Substitutions in a minibinder against a DUF2787 domain-containing protein

The target is a DUF2787 domain-containing protein from Enterobacterales: MNCILPLQRGFIGILEKHRKPGECILNFRSPDYSPEGGYRPVEIRLVGDALDYITEFAYFGVWPELEKSLDFDFGQGIGFQPLTGCTDIRRYHELFQLWQRNFTAYYRAGVYEVKP

The starting minibinder is: MELSDAELLIERLARIVESYLKSGPPQGDIAEAMIRLAAEILEERGIDAEPFRPIAEYLRRELRERRR

Folding the sequences together gives this model.
Amino acid sequence: MNCILPLQRGFIGILEKHRKPGECILNFRSPDYSPEGGYRPVEIRLVGDALDYITEFAYFGVWPELEKSLDFDFGQGIGFQPLTGCTDIRRYHELFQLWQRNFTAYYRAGVYEVKP
Amino acid sequence: MELSDAELLIERLARIVESYLKSGPPQGDIAEAMIRLAAEILEERGIDAEPFRPIAEYLRRELRERRR
């Protein structure tokens, strides 16, 4: 599994378990997520052995519209959050390490339903 | 009275903080890191983001506590 930022073994294991040959988009969703809280949905795109992007979504407003809360666009080298918009993804190195550990913990706790 | 750019930014930060407080456990380190990074980027653009750091620390503590 190839990425321009370091990948953790636990996170790689999750991707390898669910990946399909060629291009695939994995959706990690908690059925209880709502504007009142819960576990944010995550979309991950893999292209061959490359991690192309990870997008996390959240509710931030009064009306229930999902918005990007965090985006690691490895294919374009862009990191995103609402407070700043797009920046160089290398600024996100530390955050990505924390994110992987948290996501892996949620996955192991069984909070996600994984959909293609 | 119209909201200034700074007031709109603080309102956006407040909505993000509220969303993290409702998130599943525990995202304190992520929330703090995300807000601190945002403050650094905004300051590089000439936007005063000094208030962001106390809020980031507060959010980390609240999300790491076993409080509701």

All structures and outcomes here are computational predictions, and none has been tested at the bench.

The first variant is S19D+D29N+L37M+R45S. In the starting binder, S19 hydrogen-bonds to the target's R40 and Y59 backbone and rests on F60. Binder D29 touches target L98, L37 lies against target R91 and Y92, and R45 bonds to the target's T84 backbone. The variant is predicted to bind much worse. N29 gains a bond to target N102 and M37 meets target Q81, Y92 and L95, but D19 only grazes F60 and S45 makes no lasting contact. The lost hydrogen bonds probably outweigh the gains, and the starting design remains the current lead.

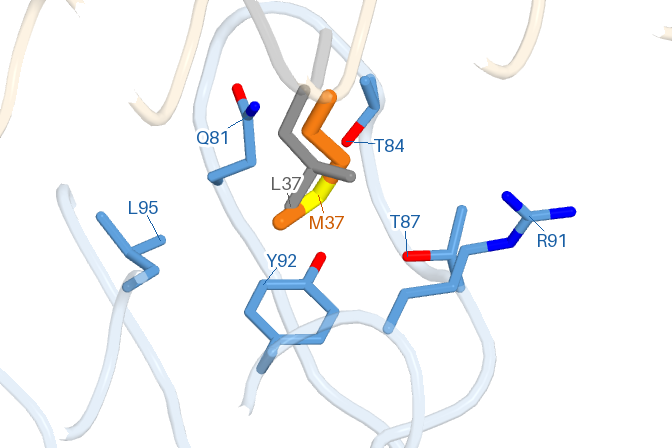
L37M with target Q81, T84, T87, R91, Y92 and L95, showing the old side chain in gray, the new one in orange and target residues in blue. In every panel, a dashed line is a polar contact in that particular model; a bond that most other predictions lack is treated as absent in the text.

D29E+I41V changes the aspartate beside target L98 and the isoleucine covering target T84 and T87. This pair is predicted to bind worse. E29 adds a salt bridge to target R101, and V41 keeps both threonines while also touching target R91, so the contacts offer no clear explanation.

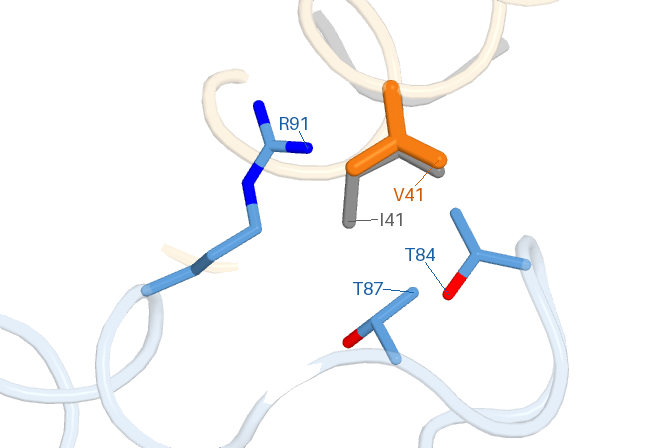
I41V beside target T84, T87 and R91.

S19K+I41G replaces the serine bonded to target R40 and Y59, along with that same isoleucine. Predicted binding is worse. K19 retains only the contact with target F60, G41 leaves the threonines, and the binder shifts on the target. Losing an attachment on each of the first two helices may be what lets it move.

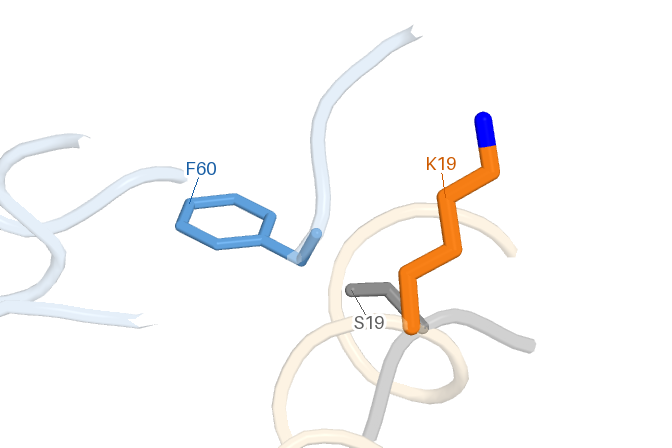
S19K near target F60, with the old binder superimposed on the new pose.

In D29F+L37S, the outgoing aspartate touches target L98 and the leucine touches target R91 and Y92. The result is predicted to bind worse than the current lead. F29 hardly reaches L98, and S37 keeps only Y92. Thinner packing along the second helix is a likely cause.

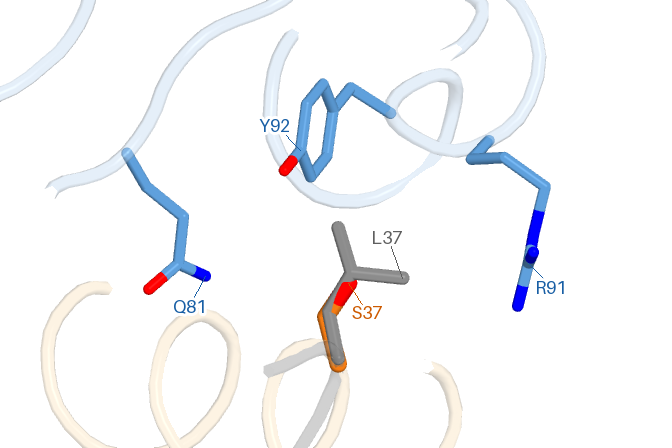
L37S with target Q81, R91 and Y92.

Next is I16N+I30L+A38I+E44Q. Binder I16 sits against target F60, P82 and L83, and I30 among target L95, L98, W99 and N102. A38 touches target L83, and E44 forms a salt bridge with target R91. Together these substitutions are predicted to make binding much worse. N16 bonds to target R40 but leaves P82 and L83, L30 loses N102, and Q44 holds R91 by a hydrogen bond instead. I38 spreads onto target Q81 and T84, while binder M34 loses its hold on Q81. Reduced nonpolar packing and crowding could both contribute.

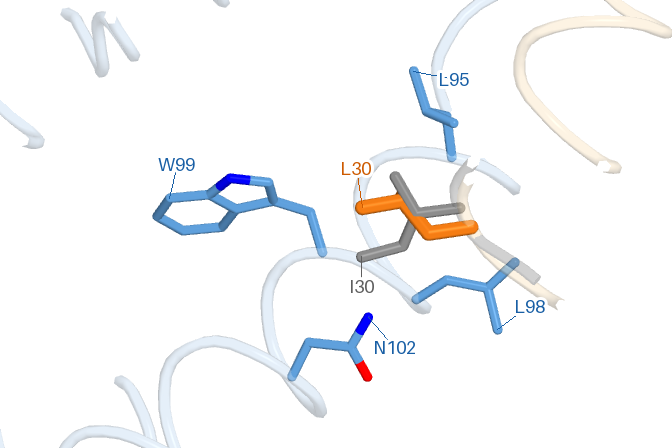
I30L among target L95, L98, W99 and N102.

G24V+E40D alters a loop glycine whose backbone bonds to that of target G38, and a glutamate paired with target R91. It is predicted to bind about as well as the current lead, which is kept. V24 rests against G38 without the bond, and the shorter D40 scarcely reaches R91. These polar contacts may be dispensable, or the new packing may offset their loss.

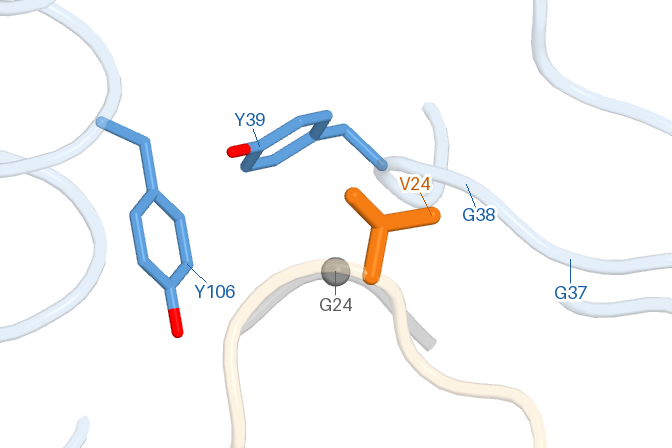
G24V beside target G37, G38, Y39 and Y106.

L9V+R15E+I30L+L42F combines changes at L9, which brushes target L83, R15, which skims target F60 through V62, I30, in the patch around target W99, and L42, on target T84. It is predicted to bind worse. V9 stays peripheral, E15 touches target G61, and L30 again lacks target N102. F42 reaches L83 as binder F52 loses it, suggesting that one ring merely displaces the other.

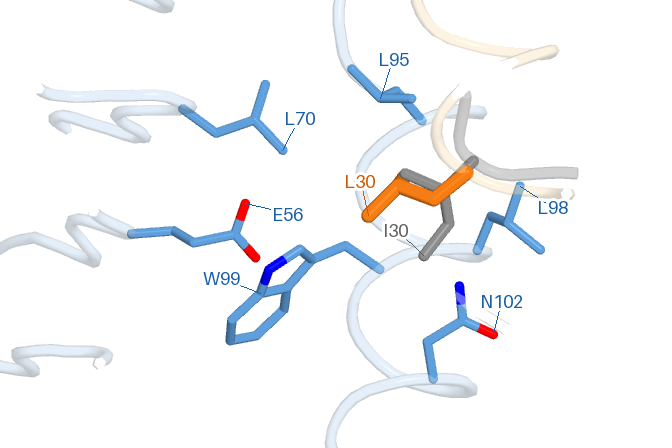
I30L with target E56, L70, L95, L98, W99 and N102.

A38L+E44W enlarges the alanine facing target L83 and the glutamate paired with target R91. The prediction is much worse binding. L38 still touches L83, and W44 lies against R91 without a salt bridge. Binder M34 loses its backbone bond to target Q81, as it did in the variant containing A38I, which hints that bulk at position 38 pushes this stretch away.

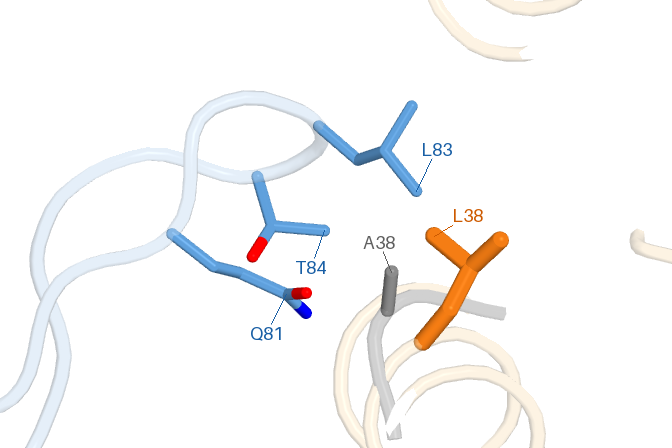
A38L facing target Q81, L83 and T84.

I16L+K22N+S23Y+P25I changes the isoleucine spanning target F60, P82 and L83, plus the turn between the first two helices. There, binder K22 touches target E36 and bonds to the G38 backbone, S23 grazes target G38 and R40, and P25 meets target Y39 and bonds through its backbone to Y106. This variant is predicted to bind much worse. L16 keeps only F60, N22 and Y23 make glancing contacts, and I25 makes no steady ones. Binder S19 and G24 also lose bonds, so the whole region appears to loosen.

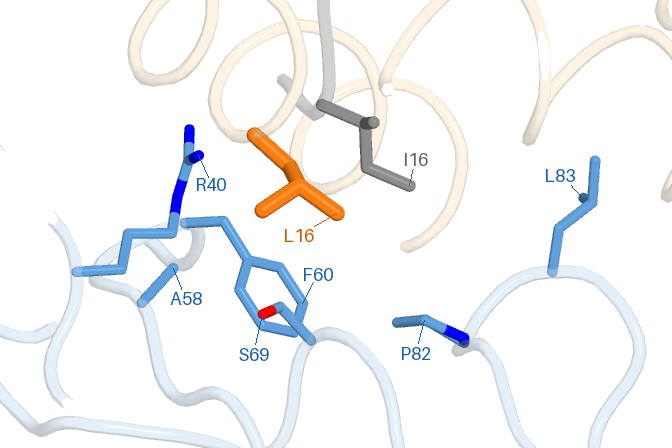
I16L with target R40, A58, F60, S69, P82 and L83.

With S19G+I41M, the changes fall on the serine bonded to target R40 and Y59 and the isoleucine over target T84 and T87. Binding is predicted to be much worse. M41 preserves both threonine contacts, but G19 barely meets R40, and the binder's turn loses its backbone bonds to target G38. Glycine is the likelier culprit, since it lacks the hydroxyl and tends to destabilize helices.

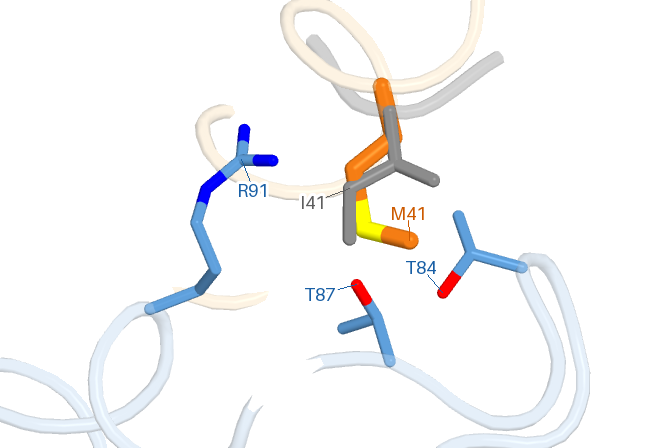
I41M over target T84, T87 and R91.

L9W+R12L+S23Q+I30Y involves L9 and R12, respectively near and against target L83, S23 at the edge of target G38 and R40, and I30 in the target's W99 patch. The combination is predicted to bind worse. W9 packs against L83, L12 against target P82 and L83, and Q23 bonds to R40. However, Y30 misses target N102, and binder P25 loses its bond to target Y106. A poorer fit at position 30 may outweigh the additions.

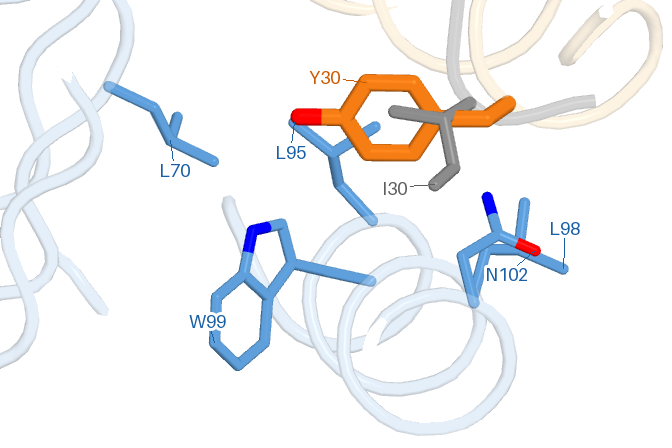
I30Y among target L70, L95, L98, W99 and N102.

D29V+L37W replaces the aspartate on target L98 and the leucine on target R91 and Y92. It is predicted to bind much worse, and the binder cannot be placed reliably enough to read its contacts. Tryptophan may be too large for this site, though that remains a guess.

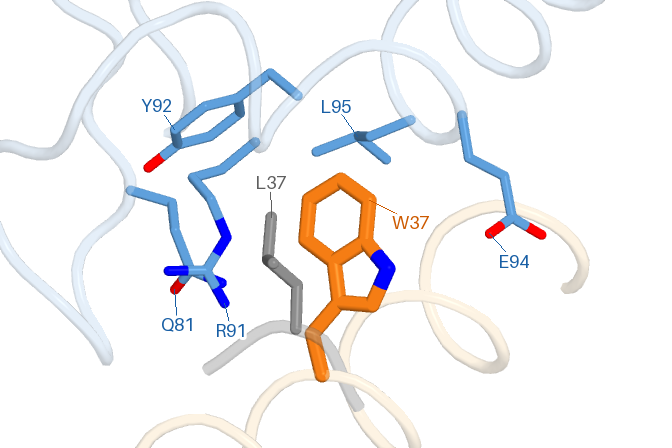
L37W with target Q81, R91, Y92, E94 and L95.

L9A+R12F stays near target L83, which binder L9 grazes and R12 rests on. Here the design is predicted to bind worse. A9 remains marginal, while F12 covers target P82 as well as L83. Nothing in these contacts accounts for the decline.

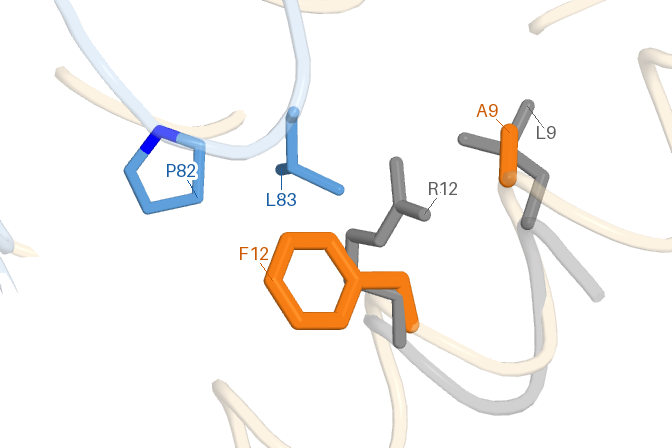
R12F and L9A near target P82 and L83.

In L3K+G24P+P26A+M34Q, binder L3 has no regular partner, G24 bonds to the target's G38 backbone, and P26 lightly touches target N102 and Y106. M34 lies against target Q81 and L95, with its backbone bonded to Q81. The variant is predicted to bind better and becomes the current lead, carrying all four substitutions forward. Q34 keeps the methionine's contacts, adds target L70 and makes a side-chain hydrogen bond to Q81. P24 rests on target G38 and Y39, while A26 touches Y106 and bonds through its backbone to N102. K3 stays clear of the target. Binder K22 trades its bond to G38 for one to the target's P35 backbone, and binder P25 gives up Y39 and Y106. The reseated turn and the new amide are both plausible contributors, but their effects cannot be separated.

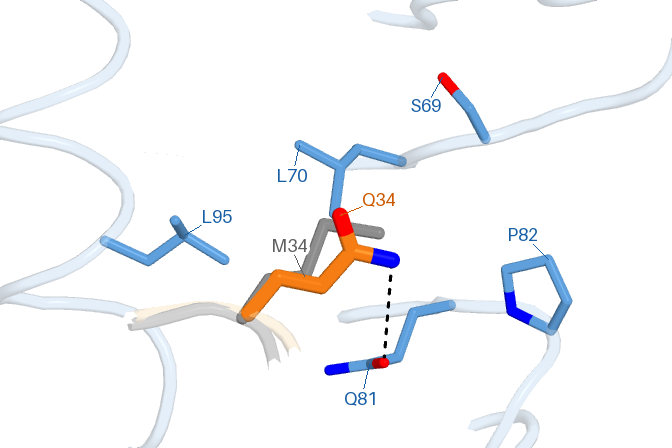
M34Q with target S69, L70, Q81, P82 and L95.

Q34S+R45I changes that new glutamine and the arginine bonded to the target's T84 backbone. Against the updated lead, it is predicted to bind worse. S34 retains only the backbone bond to target Q81, and I45 has no stable contact. Serine is probably too short to fill the site, and an isoleucine side chain cannot donate a hydrogen bond.

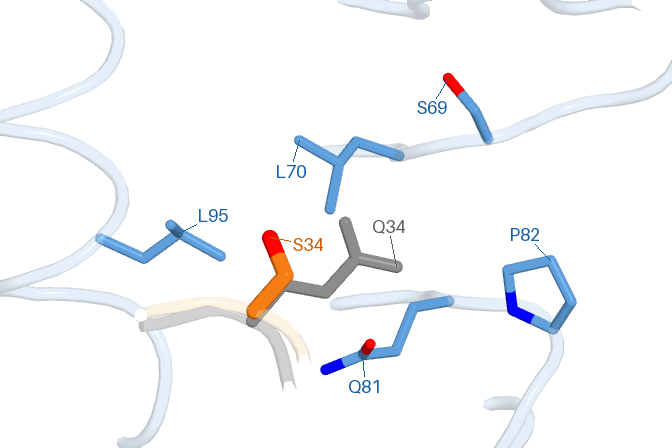
Q34S with target S69, L70, Q81, P82 and L95.

L13I+R15L+S19F+D29M alters L13 on target L83, R15 on target F60, S19 with its bonds to target R40 and Y59, and D29, which now only brushes target L98. Much worse binding is predicted. I13 keeps L83, while L15 and M29 make only faint contact. F19 lies against target R40, A58 and F60 but cannot make the serine's bonds, suggesting that bulk is a poor replacement for them.

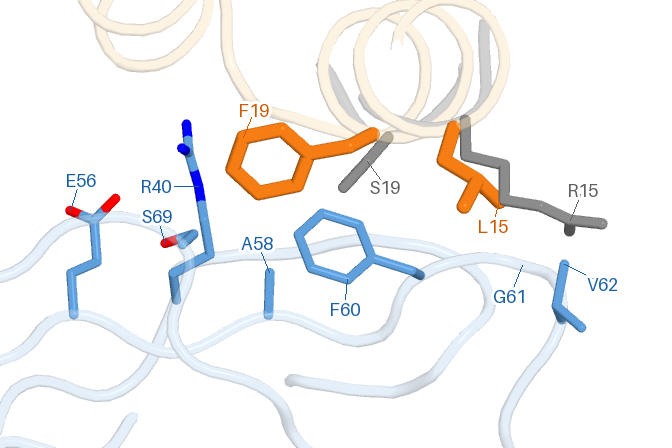
S19F and R15L with target R40, E56, A58, F60, G61, V62 and S69.

S19Q+R45H puts other polar residues in place of the serine bonded to target R40 and Y59 and the arginine bonded to target T84. This variant is predicted to bind much worse. Q19 still bonds to the Y59 backbone and touches target Y59 and F60, but loses R40, while H45 disengages. Polarity alone seems insufficient without the right length and geometry.

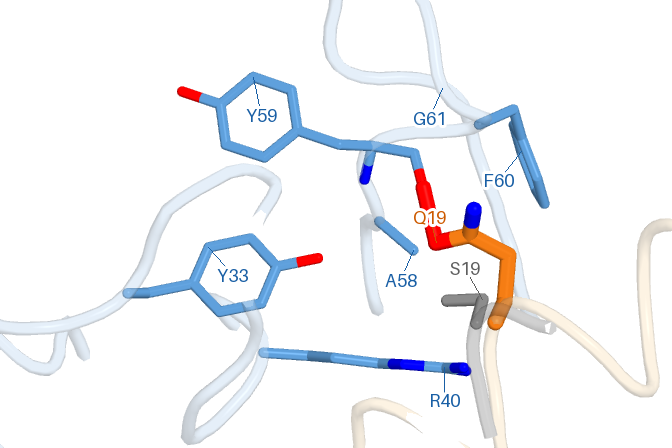
S19Q with target Y33, R40, A58, Y59, F60 and G61.

Q27E+D29E changes a glutamine resting on target Y106 and the aspartate just reaching target L98. It is predicted to bind better and becomes the current lead. E27 adds a hydrogen bond to Y106, despite lying near the like charge of target E56, and the longer E29 packs against L98. A carboxylate is a good partner for a tyrosine hydroxyl, which may explain the gain. Neither substitution is tested alone, however, and D29E also appears in the unfavorable pairing with I41V.

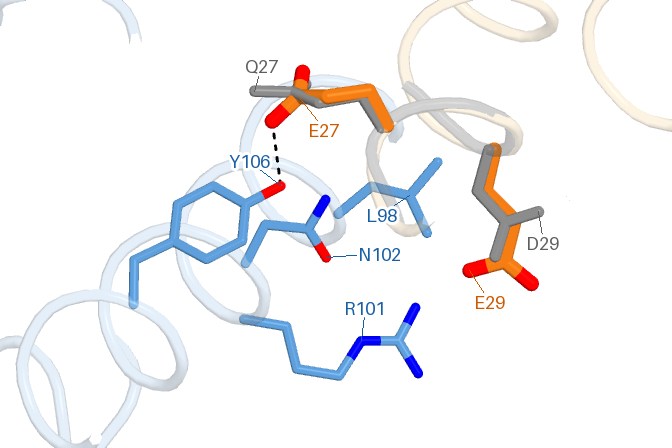
Q27E and D29E with target L98, R101, N102 and Y106.

The best design overall carries L3K+G24P+P26A+Q27E+D29E+M34Q. It has a confidently modelled interface and is predicted to bind much better than the start: MEKSDAELLIERLARIVESYLKSPPAEGEIAEAQIRLAAEILEERGIDAEPFRPIAEYLRRELRERRR

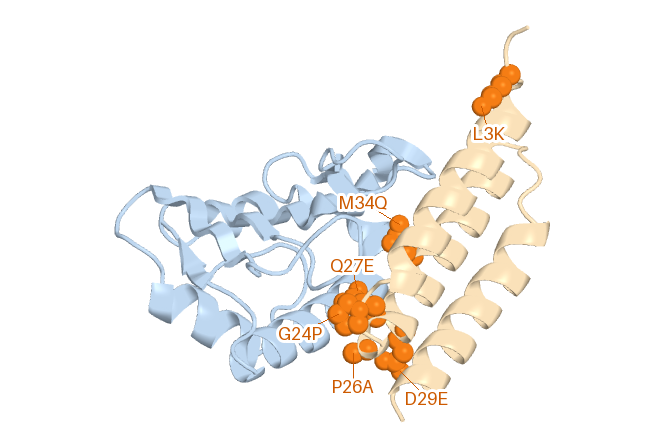
The final complex, with the target in pale blue, the binder in pale orange and side chains that differ from the start as orange spheres.

Because every variant combines substitutions, the preferences at individual positions are inferences. On the binder's first helix, the predictions most consistently favor serine at 19, whose small hydroxyl side chain reaches both target R40 and the Y59 backbone. Every variant with aspartate, lysine, glycine, phenylalanine or glutamine there is predicted to bind worse. They also favor nonpolar cover for target L83 from binder L13, I16, A38 and F52, with I16 extending to target F60 and P82, position 38 kept small, and R12 retained alongside.

In the turn and second helix, the predictions favor binder P24 against target G38 and Y39, A26 and E27 at target Y106, and E29 at target L98. Isoleucine at 30 fits the target's W99 patch and reaches N102, which leucine and tyrosine miss. Glutamine at 34 combines packing with a hydrogen bond to target Q81. Farther along, the preferred design keeps aliphatic L37 on target R91 and Y92, I41 on target T84 and T87, acidic E44 paired with target R91, and the long donor R45 on the target's T84 backbone. Binder E40 appears more tolerant. The predictions argue against bulk at 19 or 38, a very large or very small residue at 37, shrinking 34 or 41, and giving up well-placed side-chain hydrogen bonds simply to touch more of the target.